Mutations in a minibinder against a DUF4280 protein

Our target is a DUF4280 domain-containing protein from Bacillota.

Target sequence: MAQAYVVRGAKMKCDKGTHKKRINLPVSHGAYSNGNPMMNENDNVIGENISCFGVCRGGCPSSGDVTLKKEKGGTVTGKKCQIKVLKEWMNAKEDTLVDGAPALTTDSILICAYGGKIKFVTDGQA

Starting binder: GTLTVTPDGLIVFEPAPGTSNERAVNRVLQALNDMTDFNDEEDALLDRVIATLDARFKAAKPKERVRRIVVDLDFDNGTAFIEMELVQ

Computed backbone of the complex, before any changes:
Amino acid sequence: MAQAYVVRGAKMKCDKGTHKKRINLPVSHGAYSNGNPMMNENDNVIGENISCFGVCRGGCPSSGDVTLKKEKGGTVTGKKCQIKVLKEWMNAKEDTLVDGAPALTTDSILICAYGGKIKFVTDGQA
Amino acid sequence: GTLTVTPDGLIVFEPAPGTSNERAVNRVLQALNDMTDFNDEEDALLDRVIATLDARFKAAKPKERVRRIVVDLDFDNGTAFIEMELVQ
Repeated sequence: MAQAYVVRGAKMKCDKGTHKKRINLPVSHGAYSNGNPMMNENDNVIGENISCFGVCRGGCPSSGDVTLKKEKGGTVTGKKCQIKVLKEWMNAKEDTLVDGAPALTTDSILICAYGGKIKFVTDGQA
Repeated sequence: GTLTVTPDGLIVFEPAPGTSNERAVNRVLQALNDMTDFNDEEDALLDRVIATLDARFKAAKPKERVRRIVVDLDFDNGTAFIEMELVQ
């Protein structure tokens, strides 16, 4: 995927998770790419920007199994993602500031404390 | 605010007084994003619902406030009912 700015609604994938999720931004930072609100490296807040990625195949603590629907009508069973983030997004574009912090791009990476790497699979711009 | 989400894809959100329209719409977008049961067709439906909600948010007049948002997803038919009730 070519490098592009990431906006609210871009799809993310955790390499230990089973389900893609869209990055969320409750209130725009006030910067826009093609009319869409841009994100910055501090948009790493669980329950605001980041949701769980379904079943975790990494080191998330066990809270019992969940069974989730997957693509093509199948299911997956395992421990629920309990994502924990300790740092801002890596590889943000340092020379482009959104609300004073580097802008997220499709090259940006977020690390989960339980071993997952979270990457963008779309830029959110349609 | 009061948020109801059912396993079969009904979302009803009534924001608390004073909630901005952007925050109200975003609460519903969070609920849609938190759904973990979807395939490619369902994901495409969610994309269309999100775009519709965003368009209605942008079209709201300055004094209009969201009183209620209803999204009722019909994954079997690939359709959704979307209501955004605005009051002035």

Every structure and outcome here is computed, with each effect judged at a predicted interface and none measured.

Step 1. Here is the call for binder mutations Arg23 to Thr, Asp34 to Glu and Glu42 to Asp: predicted binding is sharply down. Originally, Arg23 rests on target Val27, Asp34 hydrogen-bonds to target Ser51, and Glu42 forms a salt bridge with target Lys69. The variant cannot be placed reliably, so we cannot tell which change matters. Our template, the best design so far, remains the starting one.

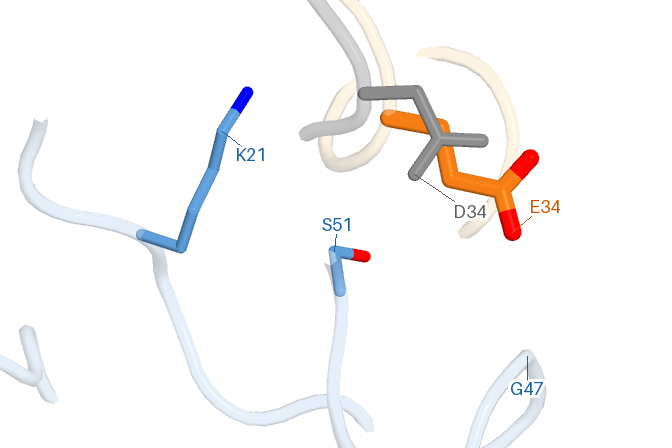
Binder Asp34 to Glu near target Lys21 and Ser51, with the old side chain gray, the new one orange and target residues blue. Only one of the repeated predictions is pictured each time, with dashes for its possible hydrogen bonds; the text counts only contacts that most of the models share.

Step 2. Predicted affinity after Arg23 to Ala and Asn39 to Ser stands far below the template's. The original residues lie against target Val27 and Glu71, respectively. Smaller side chains may give up that contact, but the new pose is too uncertain to say.

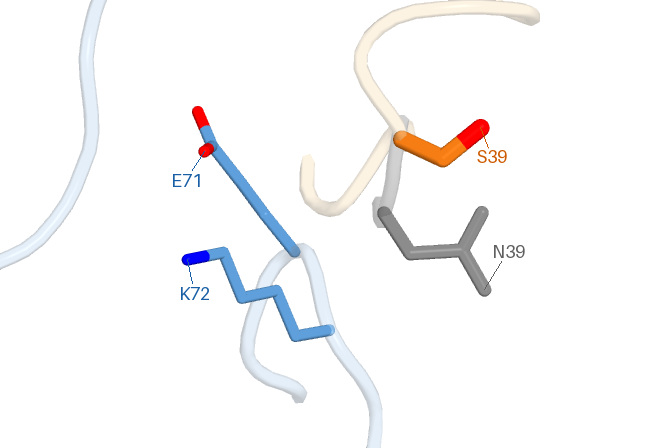
Binder Asn39 to Ser, with target Glu71 and Lys72.

Step 3. Asn39 to Arg probably impairs binding, according to the prediction. You might expect this loop arginine to pair with target Glu71, which the asparagine touches. No dependable pose emerges, though; perhaps the neighboring target lysines repel it.

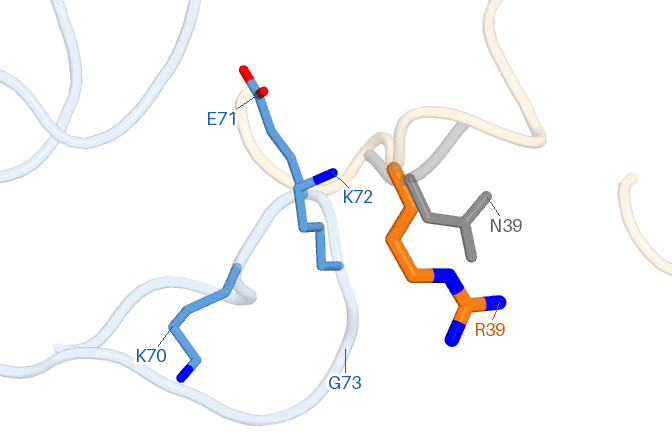
Binder Asn39 to Arg, with target Lys70, Glu71 and Lys72.

Step 4. Here is the call for Leu29 to Met and Asp54 to Tyr: modelled binding is strongly up. Neither original residue touches the target consistently. Now Met29, on the first helix, reaches target Arg8 and Asn24, while Tyr54, on the second, lies against the same arginine. The added packing plausibly explains the gain, and both mutations enter the template.

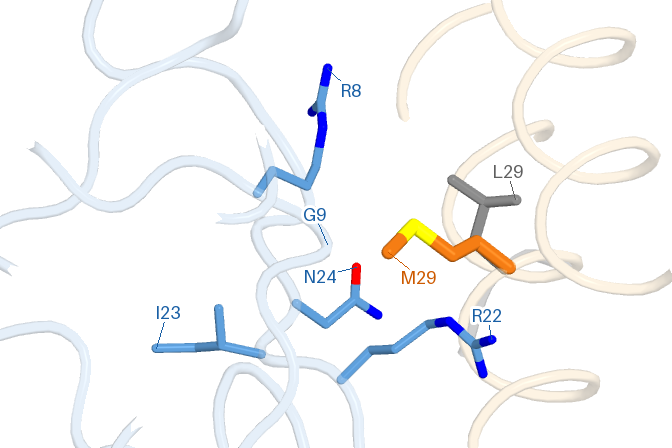
Binder Leu29 to Met, with target Arg8, Arg22 and Asn24.

Step 5. Computed affinity after Asn33 to Leu and Glu42 to Gln stands far below the template's. Binder Asn33 hydrogen-bonds to target Ser51 and the backbone of target Arg22, which a leucine side chain cannot do. Binder Glu42 only grazes target Lys69 in this template. With no trustworthy pose, either mutation could be responsible.

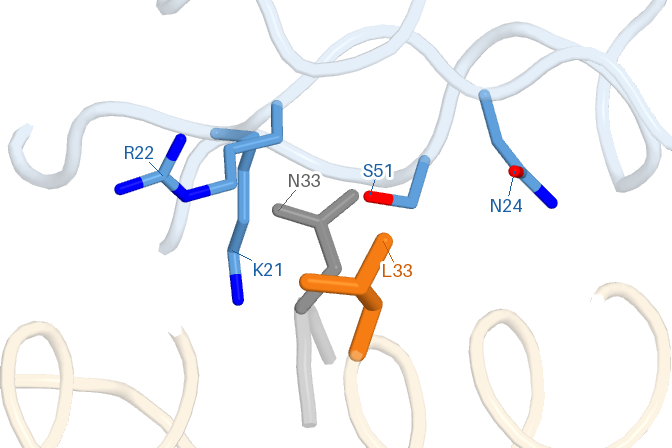
Binder Asn33 to Leu, with target Lys21, Arg22 and Ser51.

Step 6. Asn26 to Leu with Asp37 to Tyr is predicted to impair binding severely. Binder Asn26 hydrogen-bonds to target Asn24 and the backbone of target Leu25, whereas binder Asp37 merely skims the surface. Losing those bonds could be costly, although the variant's placement is unresolved.

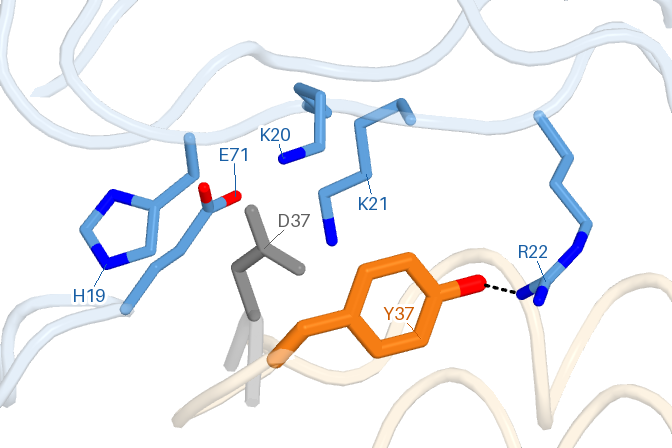
Binder Asp37 to Tyr, with target His19, Lys21 and Glu71.

Step 7. Here is the call for Glu22 to Leu, Asp37 to Val and Asp43 to Tyr: expected binding is steeply down. In the template, Glu22 pairs with target Arg8, and Asp43 with target Lys11 and Arg22. We get no reliable new pose, but stripping acids from opposite these positive residues is a likely cause.

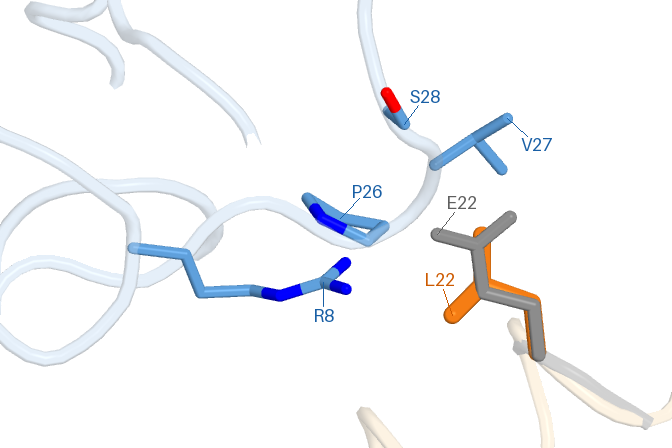
Binder Glu22 to Leu, laid onto the earlier pose, with target Arg8, Val27 and Ser28.

Step 8. Predicted affinity after Asp37 to Asn stands above the template's. Where the aspartate hardly engages, the neutral amide settles against target Leu68 and hydrogen-bonds to the backbone of target Lys69. Asparagine can donate a hydrogen bond, which may be its advantage. Nearby, binder Asn33 and Thr36 gain bonds to target Arg22 and Lys21, respectively. We carry Asn37 forward.

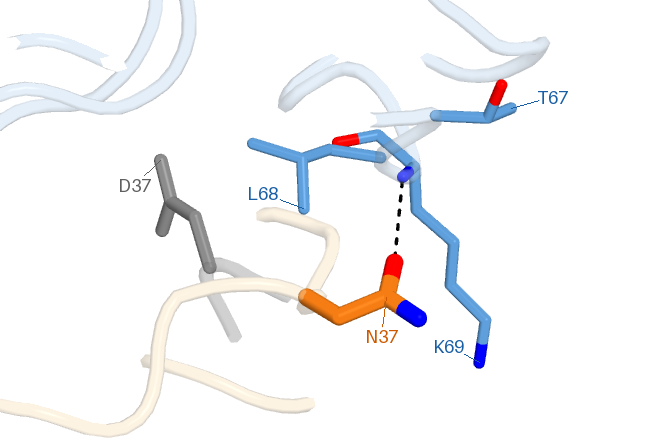
Binder Asp37 to Asn, the old binder laid onto the new pose, with target Leu68 and Lys69.

Step 9. Together, Met29 to Val, Asn37 to Tyr and Phe38 to Gly probably improve binding, by this prediction. Binder Val29 gives up most of methionine's contact, and Gly38, like the phenylalanine, stays marginal. Binder Tyr37, however, nestles among target His19, Lys21, Cys52, Gly54, Leu68 and Lys80, hydrogen-bonding to the cysteine's backbone.

Tyrosine also appears in the losing variant of step 6, so context seems to matter: here binder Asn26 is intact, and glycine may let the loop seat the ring. We cannot separate the contributions, and all three mutations join the template.

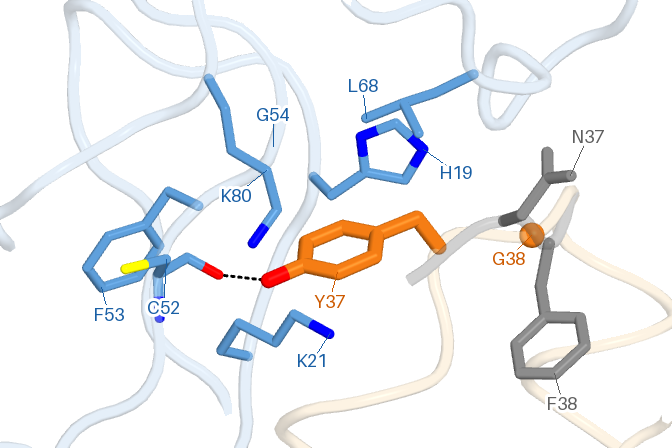
Binder Asn37 to Tyr and Phe38 to Gly, with target His19, Lys21, Cys52, Leu68 and Lys80.

Step 10. Here is the call for Asp40 to Tyr and Ile50 to Trp: computed binding is sharply down. On the second helix, Asp40 makes a salt bridge with target Lys72 and a backbone hydrogen bond with target Glu71; tyrosine keeps neither. Binder Trp50 retains isoleucine's contact with target Arg22 and adds target Gly9, apparently without making up the loss.

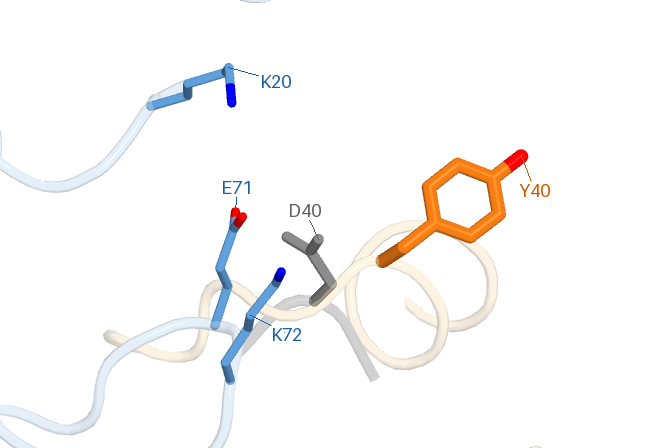
Binder Asp40 to Tyr, with target Lys20, Glu71 and Lys72.

Step 11. Modelled affinity after Glu42 to Gln stands far below the template's. Glutamate here forms a salt bridge with target Lys69, while glutamine, similar in size but neutral, finds no lasting partner. Binder Tyr37 also loses its packing against target His19 and Lys21. Because this mutation comes alone, it is good evidence that the charge matters.

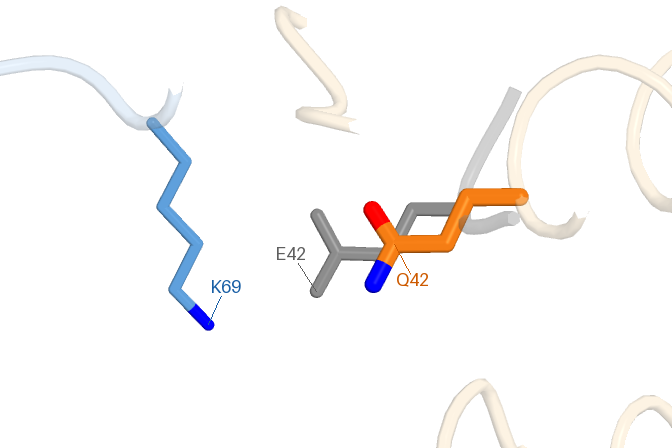
Binder Glu42 to Gln, with target Lys69.

Step 12. Combining Asn33 to Asp, Thr36 to Asp and Asp43 to Glu is expected to impair binding greatly. Binder Asp33 gains a salt bridge with target Arg22, and position 36 trades a hydrogen bond to target Lys21 for one to target Lys69. The longer Glu43 keeps target Lys11 but leaves target Arg22 for Lys20, and binder Asn26 loses some contact. Where an acid sits seems to matter more than total charge.

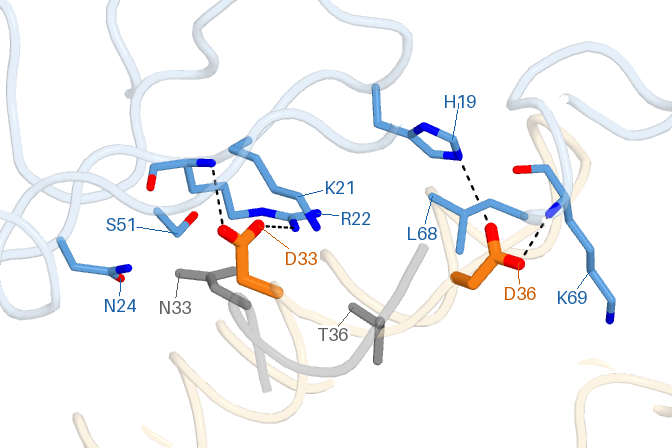
Binder Asn33 to Asp and Thr36 to Asp, with target Lys21, Arg22, Leu68 and Lys69.

Step 13. Here is the call for Gly38 to Gln, Glu42 to Trp and Ile50 to Trp: predicted binding is down. Binder position 38 stays peripheral, and Trp50 extends from target Arg22 onto Gly9 and Asn24. Binder Trp42 forfeits the salt bridge to target Lys69, a likely cost. The contacts do not settle why this drop is milder than in step 11.

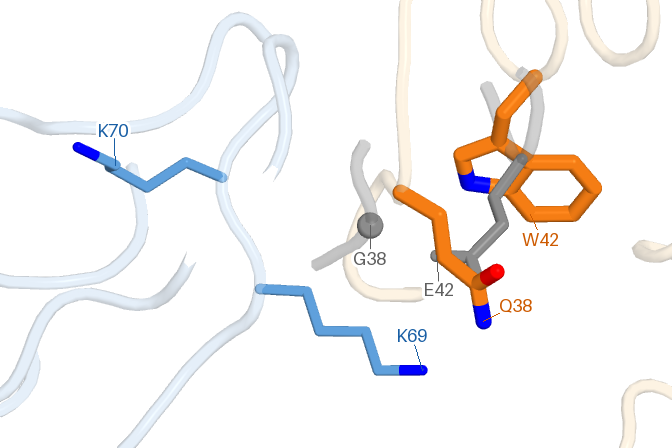
Binder Gly38 to Gln and Glu42 to Trp, with target Lys69 and Lys70.

Step 14. Expected affinity after Asn26 to Met and Gln30 to Asn stands far below the template's. Methionine still touches target Arg8 and Pro26 but loses the hydrogen bonds along target Asn24 to Pro26. The shorter binder Asn30 drops glutamine's bonds to target Asn24 and Ser51. This stretch of the first helix appears to need both polarity and reach.

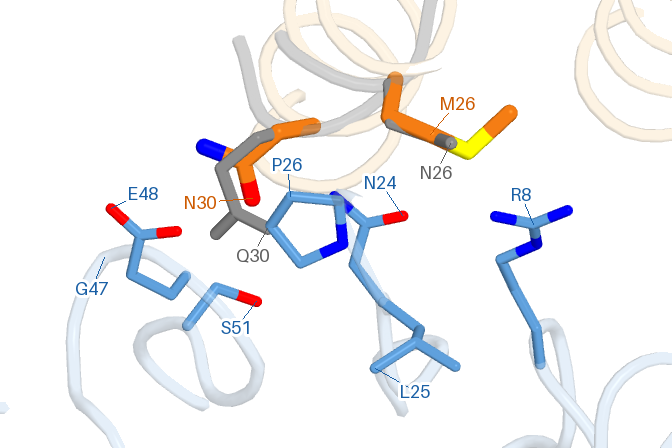
Binder Asn26 to Met and Gln30 to Asn, with target Asn24, Leu25, Pro26 and Ser51.

Step 15. Arg23 to Met, Glu42 to Asp and Asp47 to Glu together probably weaken modelled binding a great deal. Binder Met23 still rests on target Val27, and Glu47 preserves the salt bridges to target Lys11 and Arg22. Binder Asp42, however, loses target Lys69, suggesting that the shorter acid cannot span the gap.

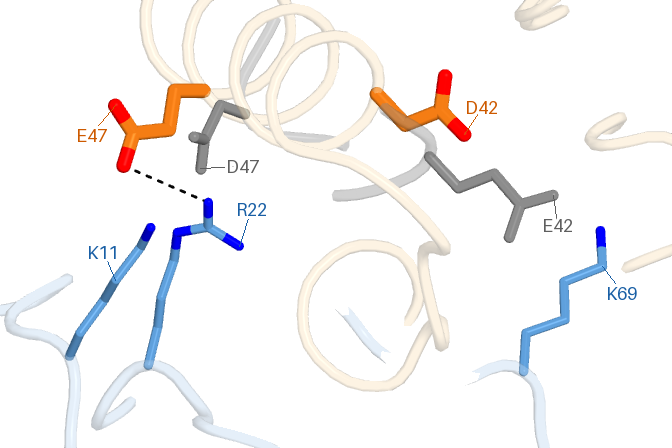
Binder Asp47 to Glu and Glu42 to Asp, with target Lys11, Arg22 and Lys69.

Step 16. Here is the call for Glu22 to Lys, Tyr37 to His and Asn39 to Phe: computed binding is steeply down. Reversing the charge removes the salt bridge with target Arg8, and histidine keeps only target His19 of tyrosine's partners. Binder Phe39 spreads beyond target Glu71 onto His19, Lys69 and Lys70, but that apparently cannot compensate.

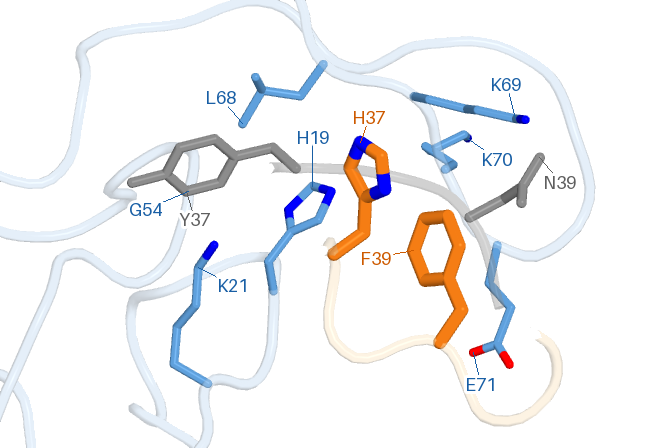
Binder Tyr37 to His and Asn39 to Phe, with target His19, Lys69, Lys70 and Glu71.

The best design is therefore the template from step 9: GTLTVTPDGLIVFEPAPGTSNERAVNRVVQALNDMTYGNDEEDALLDRVIATLYARFKAAKPKERVRRIVVDLDFDNGTAFIEMELVQ

It differs from the start by Leu29 to Val, Asp37 to Tyr, Phe38 to Gly and Asp54 to Tyr. Its interface is modelled with confidence, and its predicted binding is far stronger.

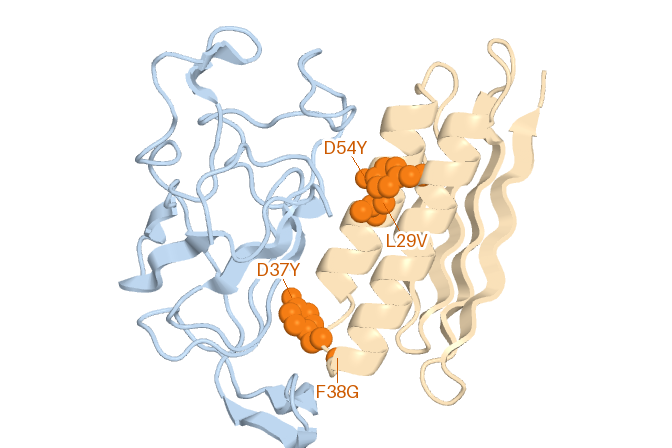
The final complex, with the target pale blue, the binder pale orange and side chains that differ from the start as orange spheres.

So what does this target want? The predictions favor well-placed acids: binder Glu22 facing target Arg8, Asp40 facing target Lys72, and Asp43 and Asp47 facing target Lys11 and Arg22. The clearest case is binder Glu42, which seems to need both charge and length to hold target Lys69.

They also favor hydrogen-bonding amides on the binder's first helix, at Asn26, Gln30 and Asn33. In its loop, they prefer a broadly packed Tyr37 accompanied by Gly38, with Asn39 retained. Binder Val29 and Tyr54 arrive in favorable combinations but end up making little contact, so their own worth is uncertain.

By these predictions, you should avoid neutralizing or reversing the paired acids, shortening Glu42, putting arginine at binder position 39, or exchanging the helix's amides for hydrophobic side chains. Most of these preferences rest on grouped mutations, so read them as a pattern across the interface.